Q: The starting design is a nanobody against a carrier domain-containing protein from Actinomycetes.

The target sequence is MTQQTVTTAVEYHAQVSQIVNEELELEDGELTDSGHFIDDYDSDSLSLITVVSRIEKELGVAIPKTELGELFNLRLLVDAVVQYAKERADG

The nanobody sequence is QWQLVESGGGLVQAGGSLRLSCTASGFTFSSFGMGWYRQTAGNEREWVAFIRRTGRLHYADSVKGRFTISRDNAKNTVYLQMNSLKPEDTAVYYCAAYSAVTFHPSWGQGTPVTVSS

Co-folded model of the target and the binder:
Amino acid sequence: MTQQTVTTAVEYHAQVSQIVNEELELEDGELTDSGHFIDDYDSDSLSLITVVSRIEKELGVAIPKTELGELFNLRLLVDAVVQYAKERADG
Amino acid sequence: QWQLVESGGGLVQAGGSLRLSCTASGFTFSSFGMGWYRQTAGNEREWVAFIRRTGRLHYADSVKGRFTISRDNAKNTVYLQMNSLKPEDTAVYYCAAYSAVTFHPSWGQGTPVTVSS
């Protein structure tokens, strides 16, 4: 169902954006899809680990920690969340 | 000791194509996600495309459908095929490497691309 998949991705984008905004202490409008978490927002790997941990606790989606270094902007992170949400639904 | 060397830039007319290459040395290429960025004079760099270690692809909205990123791990090379080029694509293009365990936000000297109207 293409429509339902798009709706799910939009919902995850909003939820993940909120977690990222809170953990990286970003102001309204600062976060963009392509902004680099470390380079553009002065974050670090511990903050990103915390973001991923919150995603697992609050959204029920576990992302392998071995992928974290490649998930450096919001678009990449949300794509991973959507991917692993589908895999969780199968299990 | 590590290096990223971009090549393939040049002058091209709008609507044309170029293929950029970035060859890596001094590190285990297959352990890194690879990306392309671009920068115009006086501006911050702009993310263009990223290919994960797994081969999964991501693009900025401004290039989606026109640019294709790919990698050849045997040649330690990442490519950017740029089609349907527009004057707005004029920039210096840089490749970058990222790993799961360390951030290594380094990039080469860049390869200039000019798209004429």

How does it sit?

A: All structures and binding outcomes here come from computation, not experiment. Numbering is sequential along each chain, with no antibody scheme.

The binder's CDR2 loop faces acidic target residues: Arg52 forms salt bridges with Glu67 and Glu70, Arg53 with Glu70, and Arg56 with Asp79. Binder Trp47, Phe50 and Tyr98 gather around target Phe72, while Phe103 in CDR3 rests against target Ile38, Ser45, Leu48 and Gly69.

Q: The first round is Y98H/P105S, in CDR3. Tyr98 leans on target Phe72, and Pro105 grazes target Asp39. Would these swaps hurt the binder's grip?

A: No, they are predicted to improve it, so this becomes the incumbent, the design that further swaps build on. His98 still meets target Phe72, and Ser105 has no lasting contact. Binder Tyr37 also reaches Phe72, but two CDR2 salt bridges disappear. The contacts don't clearly explain the gain.

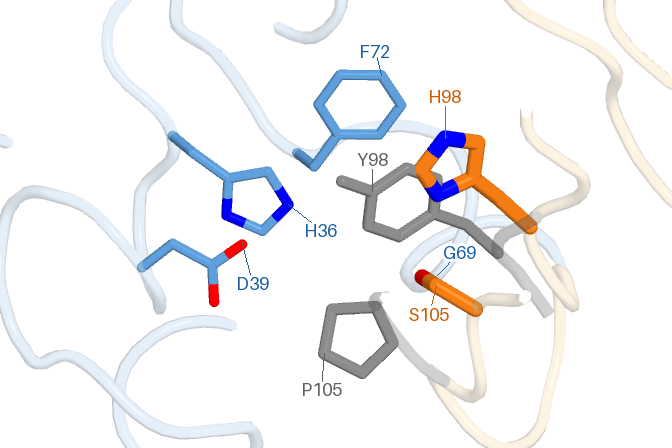
Y98H/P105S is shown with old side chains in gray, new ones in orange, and target His36, Asp39, Gly69 and Phe72 in blue. Here and below, any dashes link polar atoms that lie close in one sampled model; some don't hold up in repeat predictions, and the text doesn't count them.

Q: In CDR2, Arg56 now hydrogen-bonds to target Gln83, while His58 touches target Leu76 and hydrogen-bonds to Asp79. Does R56D/H58E strengthen the hold?

A: No, predicted binding gets far weaker, with no reliable placement on the target. Two new carboxylates near target Asp79 probably repel it, though their separate effects are unknown.

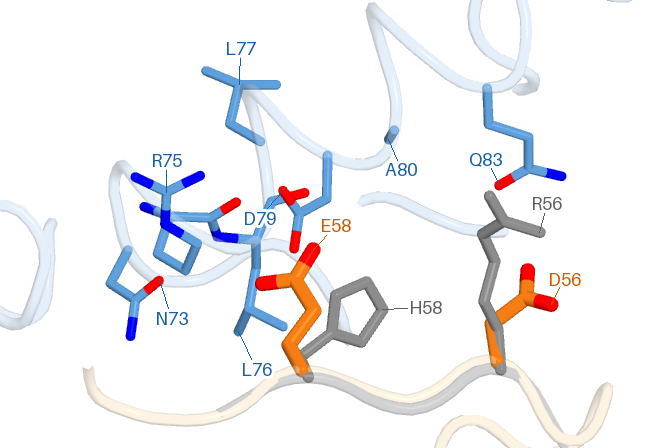
R56D/H58E is overlaid on the incumbent's pose near target Leu76, Asp79 and Gln83.

Q: Binder Arg52 pairs with target Glu67, lies against Glu70 and, like binder Arg56, hydrogen-bonds to Gln83. Predict the effect of R52Y/R56A on complex formation.

A: It is predicted to be strongly disfavoured, and no convincing arrangement emerges. Removing two positive charges opposite an acidic surface is the likely cost.

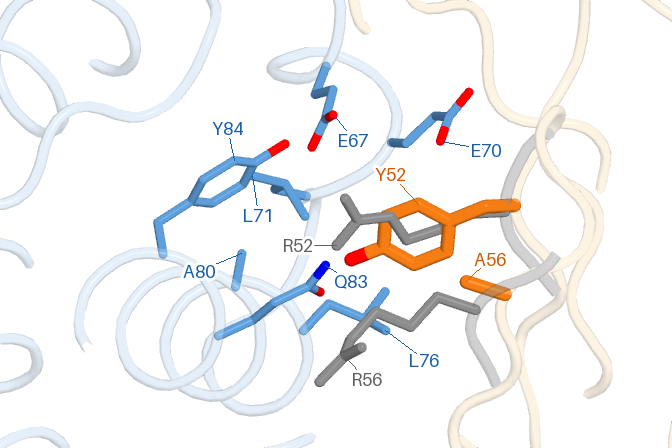
R52Y/R56A appears with target Glu67, Glu70 and Gln83.

Q: In CDR3, Ser99 skims target Gly69 and Glu70, while Ala100 touches Glu70 and shares a backbone hydrogen bond with Gly69. Is S99G/A100P a better binder than the incumbent?

A: No, they are predicted to be on par, so the incumbent stays. Gly99 remains peripheral, and Pro100 only brushes target Lys65 through Gly69. CDR2 regains two salt bridges while other contacts go, so gains and losses may cancel.

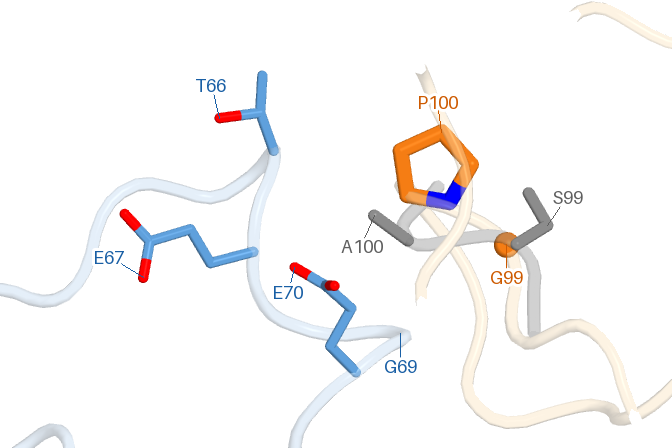
S99G/A100P is drawn beside target Thr66, Glu67, Gly69 and Glu70.

Q: R52N/A100T replaces the arginine paired with target Glu67 and the alanine bonded to target Gly69. Would it hurt the grip?

A: Yes, it is expected to weaken binding greatly, leaving the pose uncertain. Asparagine is short and neutral and cannot make a salt bridge, though the branched threonine could also contribute.

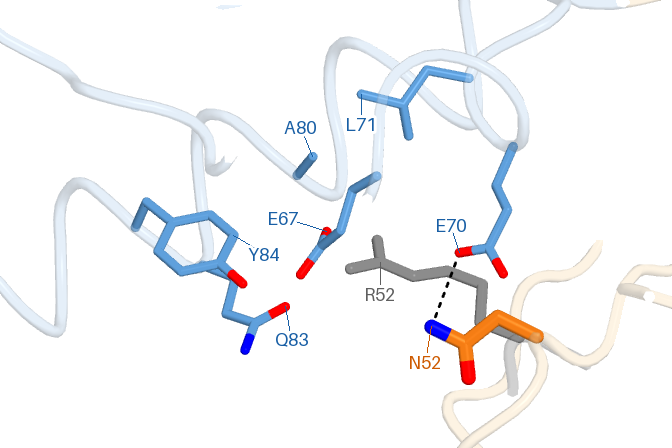
The R52N swap is shown near target Glu67, Glu70 and Gln83.

Q: R52N/H58Y combines that arginine swap with a change to the histidine on target Leu76 and Asp79. Does it strengthen the hold?

A: No, modelled binding is much weaker, with no dependable pose. R52N is shared with the previous round, which casts suspicion on it and leaves the tyrosine's own effect unclear.

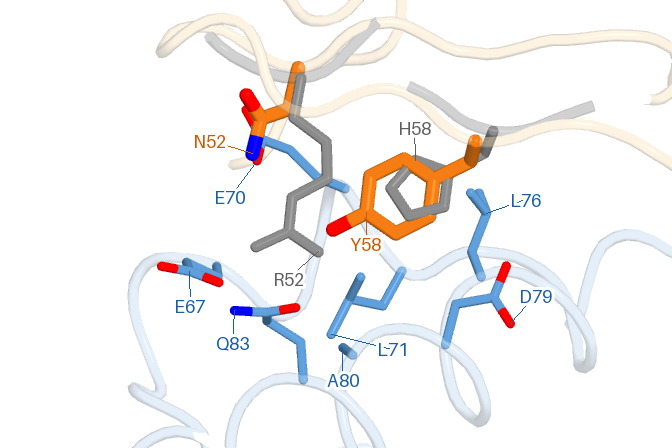
R52N/H58Y appears with target Glu67, Glu70, Leu76 and Asp79.

Q: Binder Phe103 covers target Ile38, Ser45, Leu48, Leu68 and Gly69, and binder Arg52 holds target Glu67. What does R52S/F103I do to complex formation?

A: It is predicted to be disfavoured, and the new contacts cannot be trusted. Serine gives up the salt bridge, a plausible cause, but this pair cannot show what isoleucine does alone.

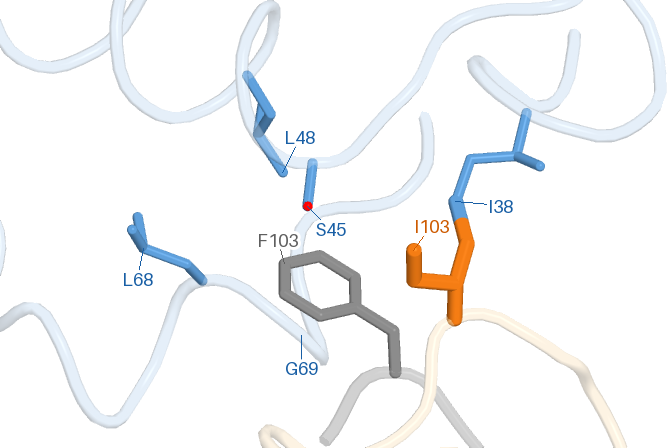
The F103I swap is drawn among target Ile38, Ser45, Leu48, Leu68 and Gly69.

Q: R52N/S99P changes the partner of target Glu67 and the serine skimming target Gly69 and Glu70. Does it outdo the incumbent?

A: No, it is predicted to be a far poorer binder, without a settled position. Proline might distort CDR3, but the recurring loss of Arg52 is the simpler explanation.

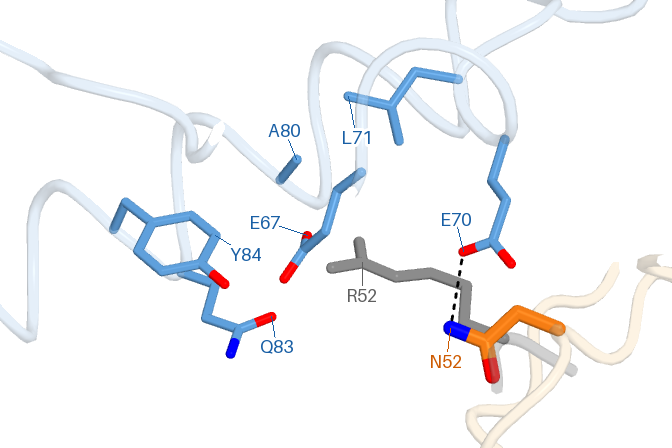
The R52N swap is seen with target Glu67, Glu70, Leu71 and Gln83.

Q: F103T alone removes the CDR3 ring lying on the patch around target Ile38 and Leu48. Would that loosen the grip?

A: Yes, binding is expected to weaken, and the binder's placement becomes doubtful. Threonine is probably too small and polar to cover those hydrophobic side chains.

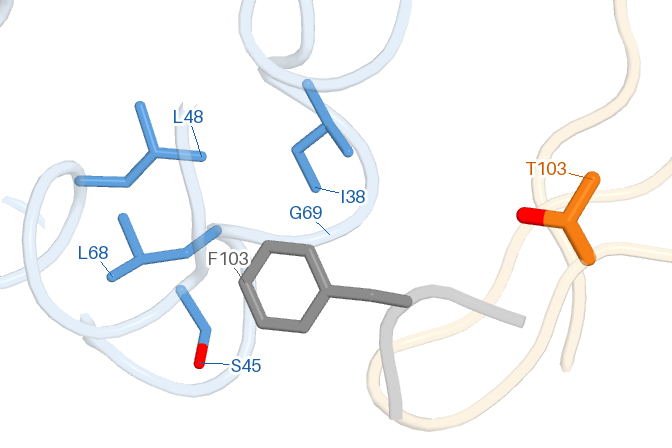
F103T is superimposed on the incumbent's pose beside target Ile38, Ser45 and Leu48.

Q: Phe50 in CDR2 nestles against target Glu70, Phe72 and Leu76. Does F50R strengthen binding?

A: No, computed binding falls sharply, with no credible pose. Despite the nearby glutamate, this spot seems to need a nonpolar surface, and burying a charge against phenylalanine and leucine is usually costly.

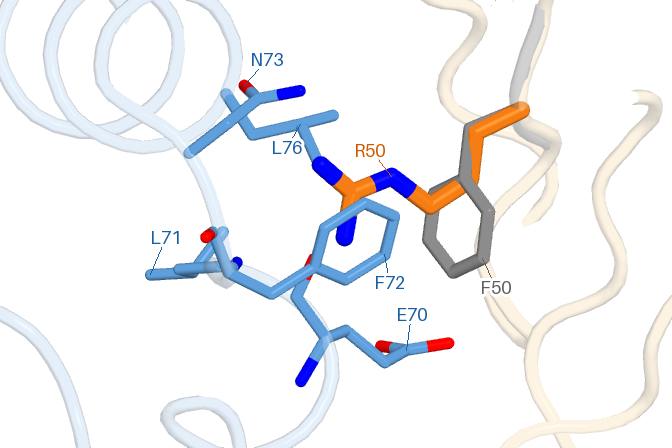
F50R is laid onto the incumbent's pose near target Glu70, Phe72 and Leu76.

Q: Binder Ser99 makes only glancing contact with target Gly69 and Glu70. Predict how S99D affects complex formation.

A: It is predicted to leave it about unchanged, and the swap is not kept. Asp99 just grazes target Gly69, so its charge probably lies too far out to matter.

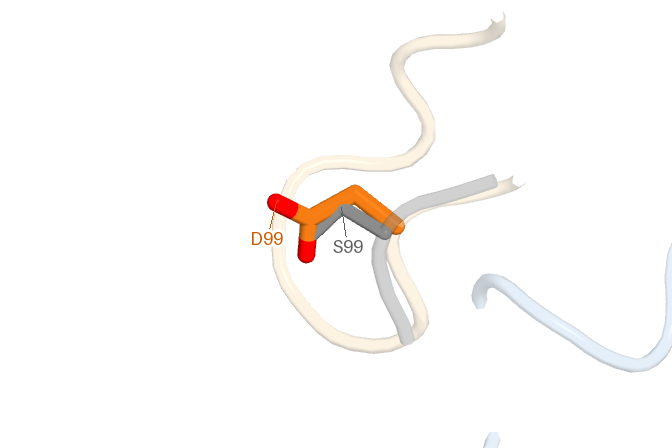
S99D is shown with no target residue close enough to draw.

Q: Tyr59 in CDR2 brushes target Arg75, and Ala100 sits against target Gly69 and Glu70. Would Y59E/A100L hurt the grip?

A: Yes, predicted binding weakens, and no clear pose remains. Leucine may crowd a close approach between backbones, or losing the tyrosine may matter. The two cannot be separated here.

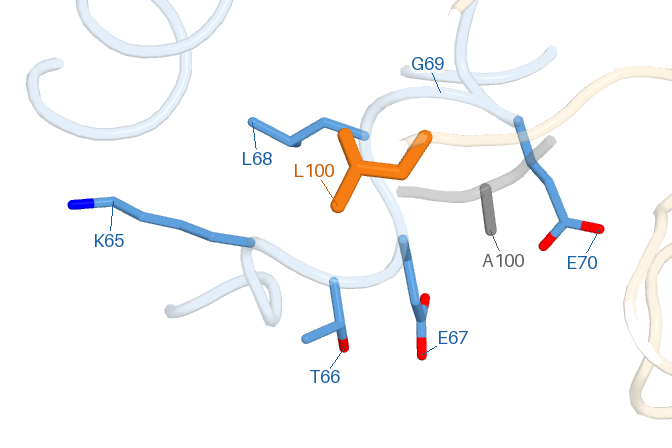
The A100L swap is overlaid on the incumbent's pose along target Lys65 through Glu70.

Q: Binder His58 rests on target Leu76 and hydrogen-bonds to Asp79. Does H58K tighten the hold?

A: No, the modelled hold is far weaker, with no trustworthy placement. A positive charge near an aspartate is apparently not enough, perhaps because flexible lysine lacks a ring's flat packing surface.

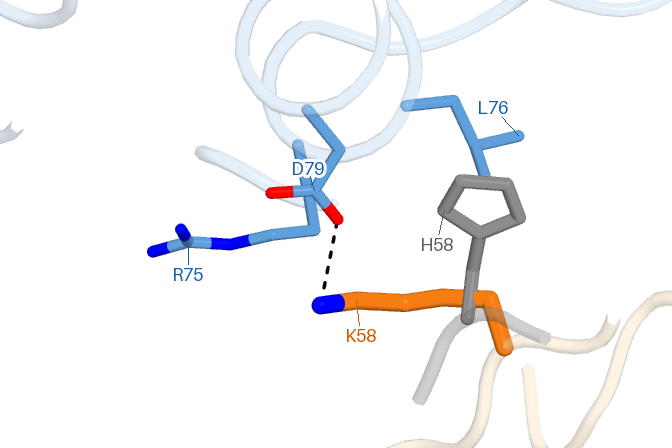
H58K appears beside target Arg75, Leu76 and Asp79.

Q: Ser105 in CDR3 has no consistent partner on the target. What is the forecast for complex formation with S105R?

A: It is predicted to be favoured, making this the incumbent. Arg105 forms a salt bridge with target Asp39 and a hydrogen bond with His36. Binder Tyr37 moves from target Phe72 to His36, and binder Arg52 regains its bridge to Glu70, although binder Trp47 loses some packing. Arginine's length and charge probably secure an edge that serine cannot reach.

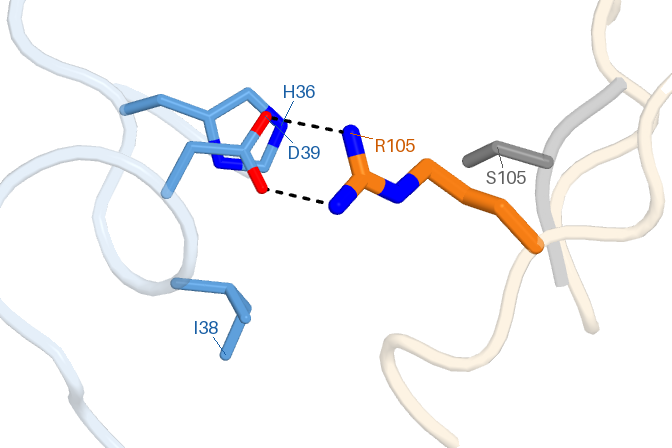
S105R is drawn with target His36, Ile38 and Asp39.

Q: Binder His58 now lies against target Leu76 and Asp79, and Ala100 makes backbone hydrogen bonds with target Leu68 and Gly69. Is H58Y/A100P better than the incumbent?

A: Yes, it is the better binder in the predictions, and both swaps carry forward. Tyr58 spreads over target Arg75, Leu76 and Asp79, hydrogen-bonding to the last, while Pro100 meets the target backbone at Glu67 and Leu68. A larger ring and a stiffer loop could each help, but neither is tested alone.

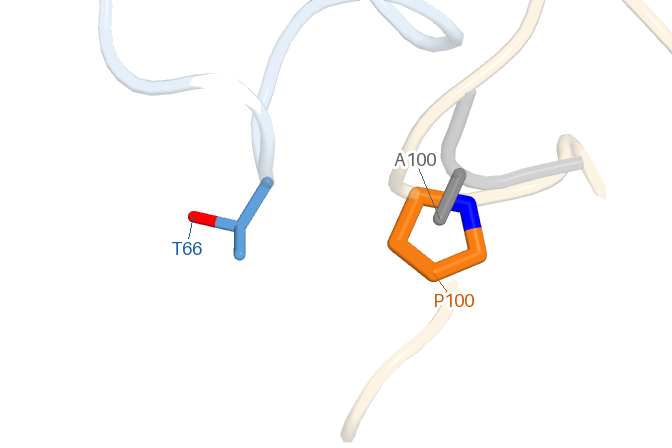
The A100P swap is shown next to target Thr66.

Q: Binder Arg52 now bridges target Glu67 and Glu70 and touches Leu76. Would R52N by itself hurt the grip?

A: Yes, predicted binding drops steeply, and the pose is no longer dependable. This isolates the swap, supporting the idea that the two glutamates need a long, positive partner.

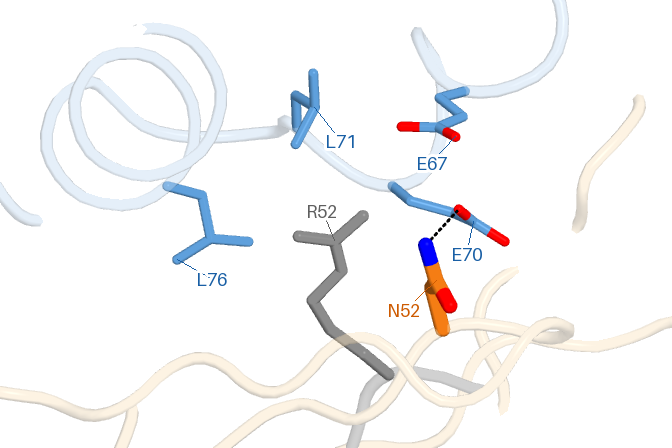
R52N appears with target Glu67, Glu70, Leu71 and Leu76.

Q: R52L/R53H replaces that same arginine and its CDR2 neighbour, which hydrogen-bonds to target Glu70 and the backbone of Thr66. Does it strengthen the hold?

A: No, binding is computed to be much weaker, with no well-defined pose. Leucine offers bulk without charge, and losing Arg52 could account for the drop, so the histidine's role stays unknown.

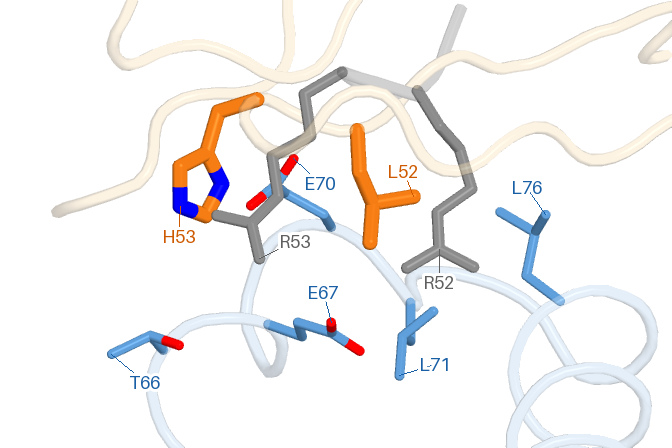
R52L/R53H is drawn near target Thr66, Glu67 and Glu70.

Q: Binder Phe103 currently contacts target Ile38, Ser45, Leu48 and Leu68. Predict the effect of F103I alone on complex formation.

A: It is predicted to be favoured, and this becomes the incumbent. Ile103 fits against target Ile38, Asp44 and Ser45. Isoleucine is branched like threonine but larger and nonpolar, which may suit this patch. The earlier R52S/F103I setback therefore probably reflects losing Arg52, although the surrounding design also differs.

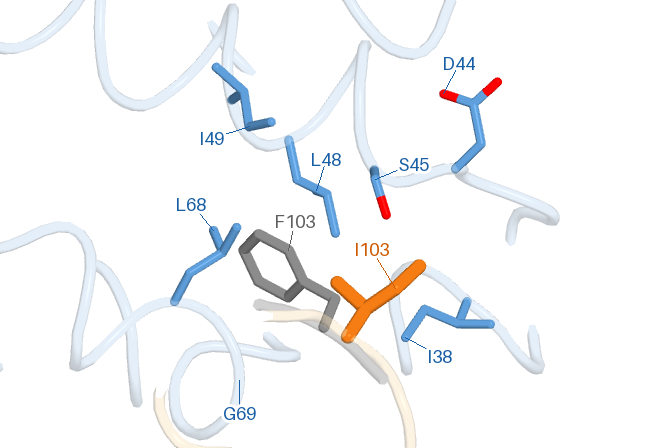
F103I is shown among target Ile38, Asp44, Ser45 and Leu48.

Q: Binder His98 touches target Phe72 and hydrogen-bonds to the Gly69 backbone, while Arg105 holds target His36 and Asp39. Is H98Y/R105S a better binder than the incumbent?

A: No, it is predicted to be far poorer. Tyr98 keeps the Phe72 contact without the hydrogen bond, Ser105 scarcely reaches Asp39, and binder Tyr37 lets go of target His36. Given the S105R result, losing the arginine probably explains at least part of this.

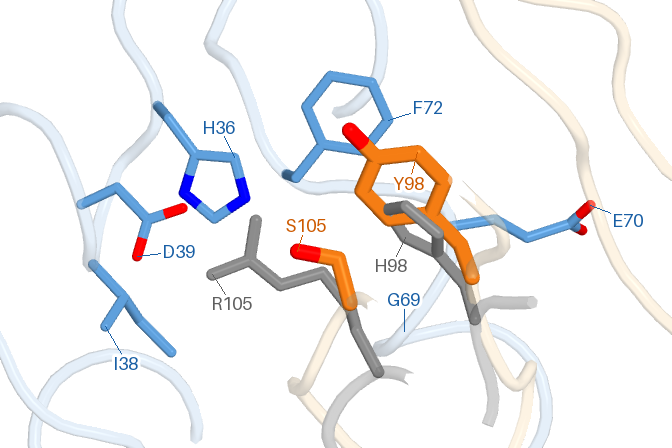
H98Y/R105S appears with target His36, Asp39, Gly69 and Phe72.

Q: Which design comes out best overall?

A: The one carrying H58Y/Y98H/A100P/F103I/P105R relative to the start. Its predicted binding is far better, and its interface is modelled with confidence.

Its sequence is QWQLVESGGGLVQAGGSLRLSCTASGFTFSSFGMGWYRQTAGNEREWVAFIRRTGRLYYADSVKGRFTISRDNAKNTVYLQMNSLKPEDTAVYYCAAHSPVTIHRSWGQGTPVTVSS

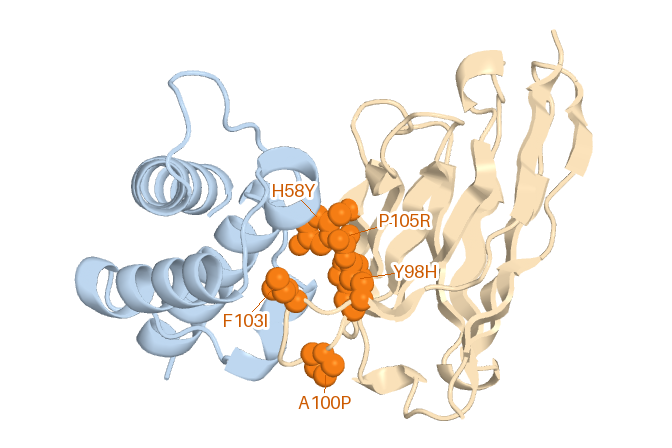
The whole final complex shows the target in pale blue, the binder in pale orange, and side chains that differ from the start as orange spheres.

Q: What does this target want from a binder?

A: The predictions favour long, positive side chains at binder position 52, facing target Glu67 and Glu70, and at 105, facing target Asp39 and His36. Between them they favour rings: Phe50 against target Phe72 and Leu76, Tyr58 over target Leu76 and Asp79, and His98 beside target Phe72. Binder position 103 does best with a hydrophobic residue, isoleucine ahead of phenylalanine, and proline fits at 100. Support for Tyr58, His98 and Pro100 comes only from paired swaps, and position 99 seems to contribute little.

They argue against replacing binder Arg52, making 56 and 58 acidic together, or putting a small polar residue at 103. Nor is positive charge welcome everywhere: at 50 and 58, trading a ring for it sharply weakens predicted binding.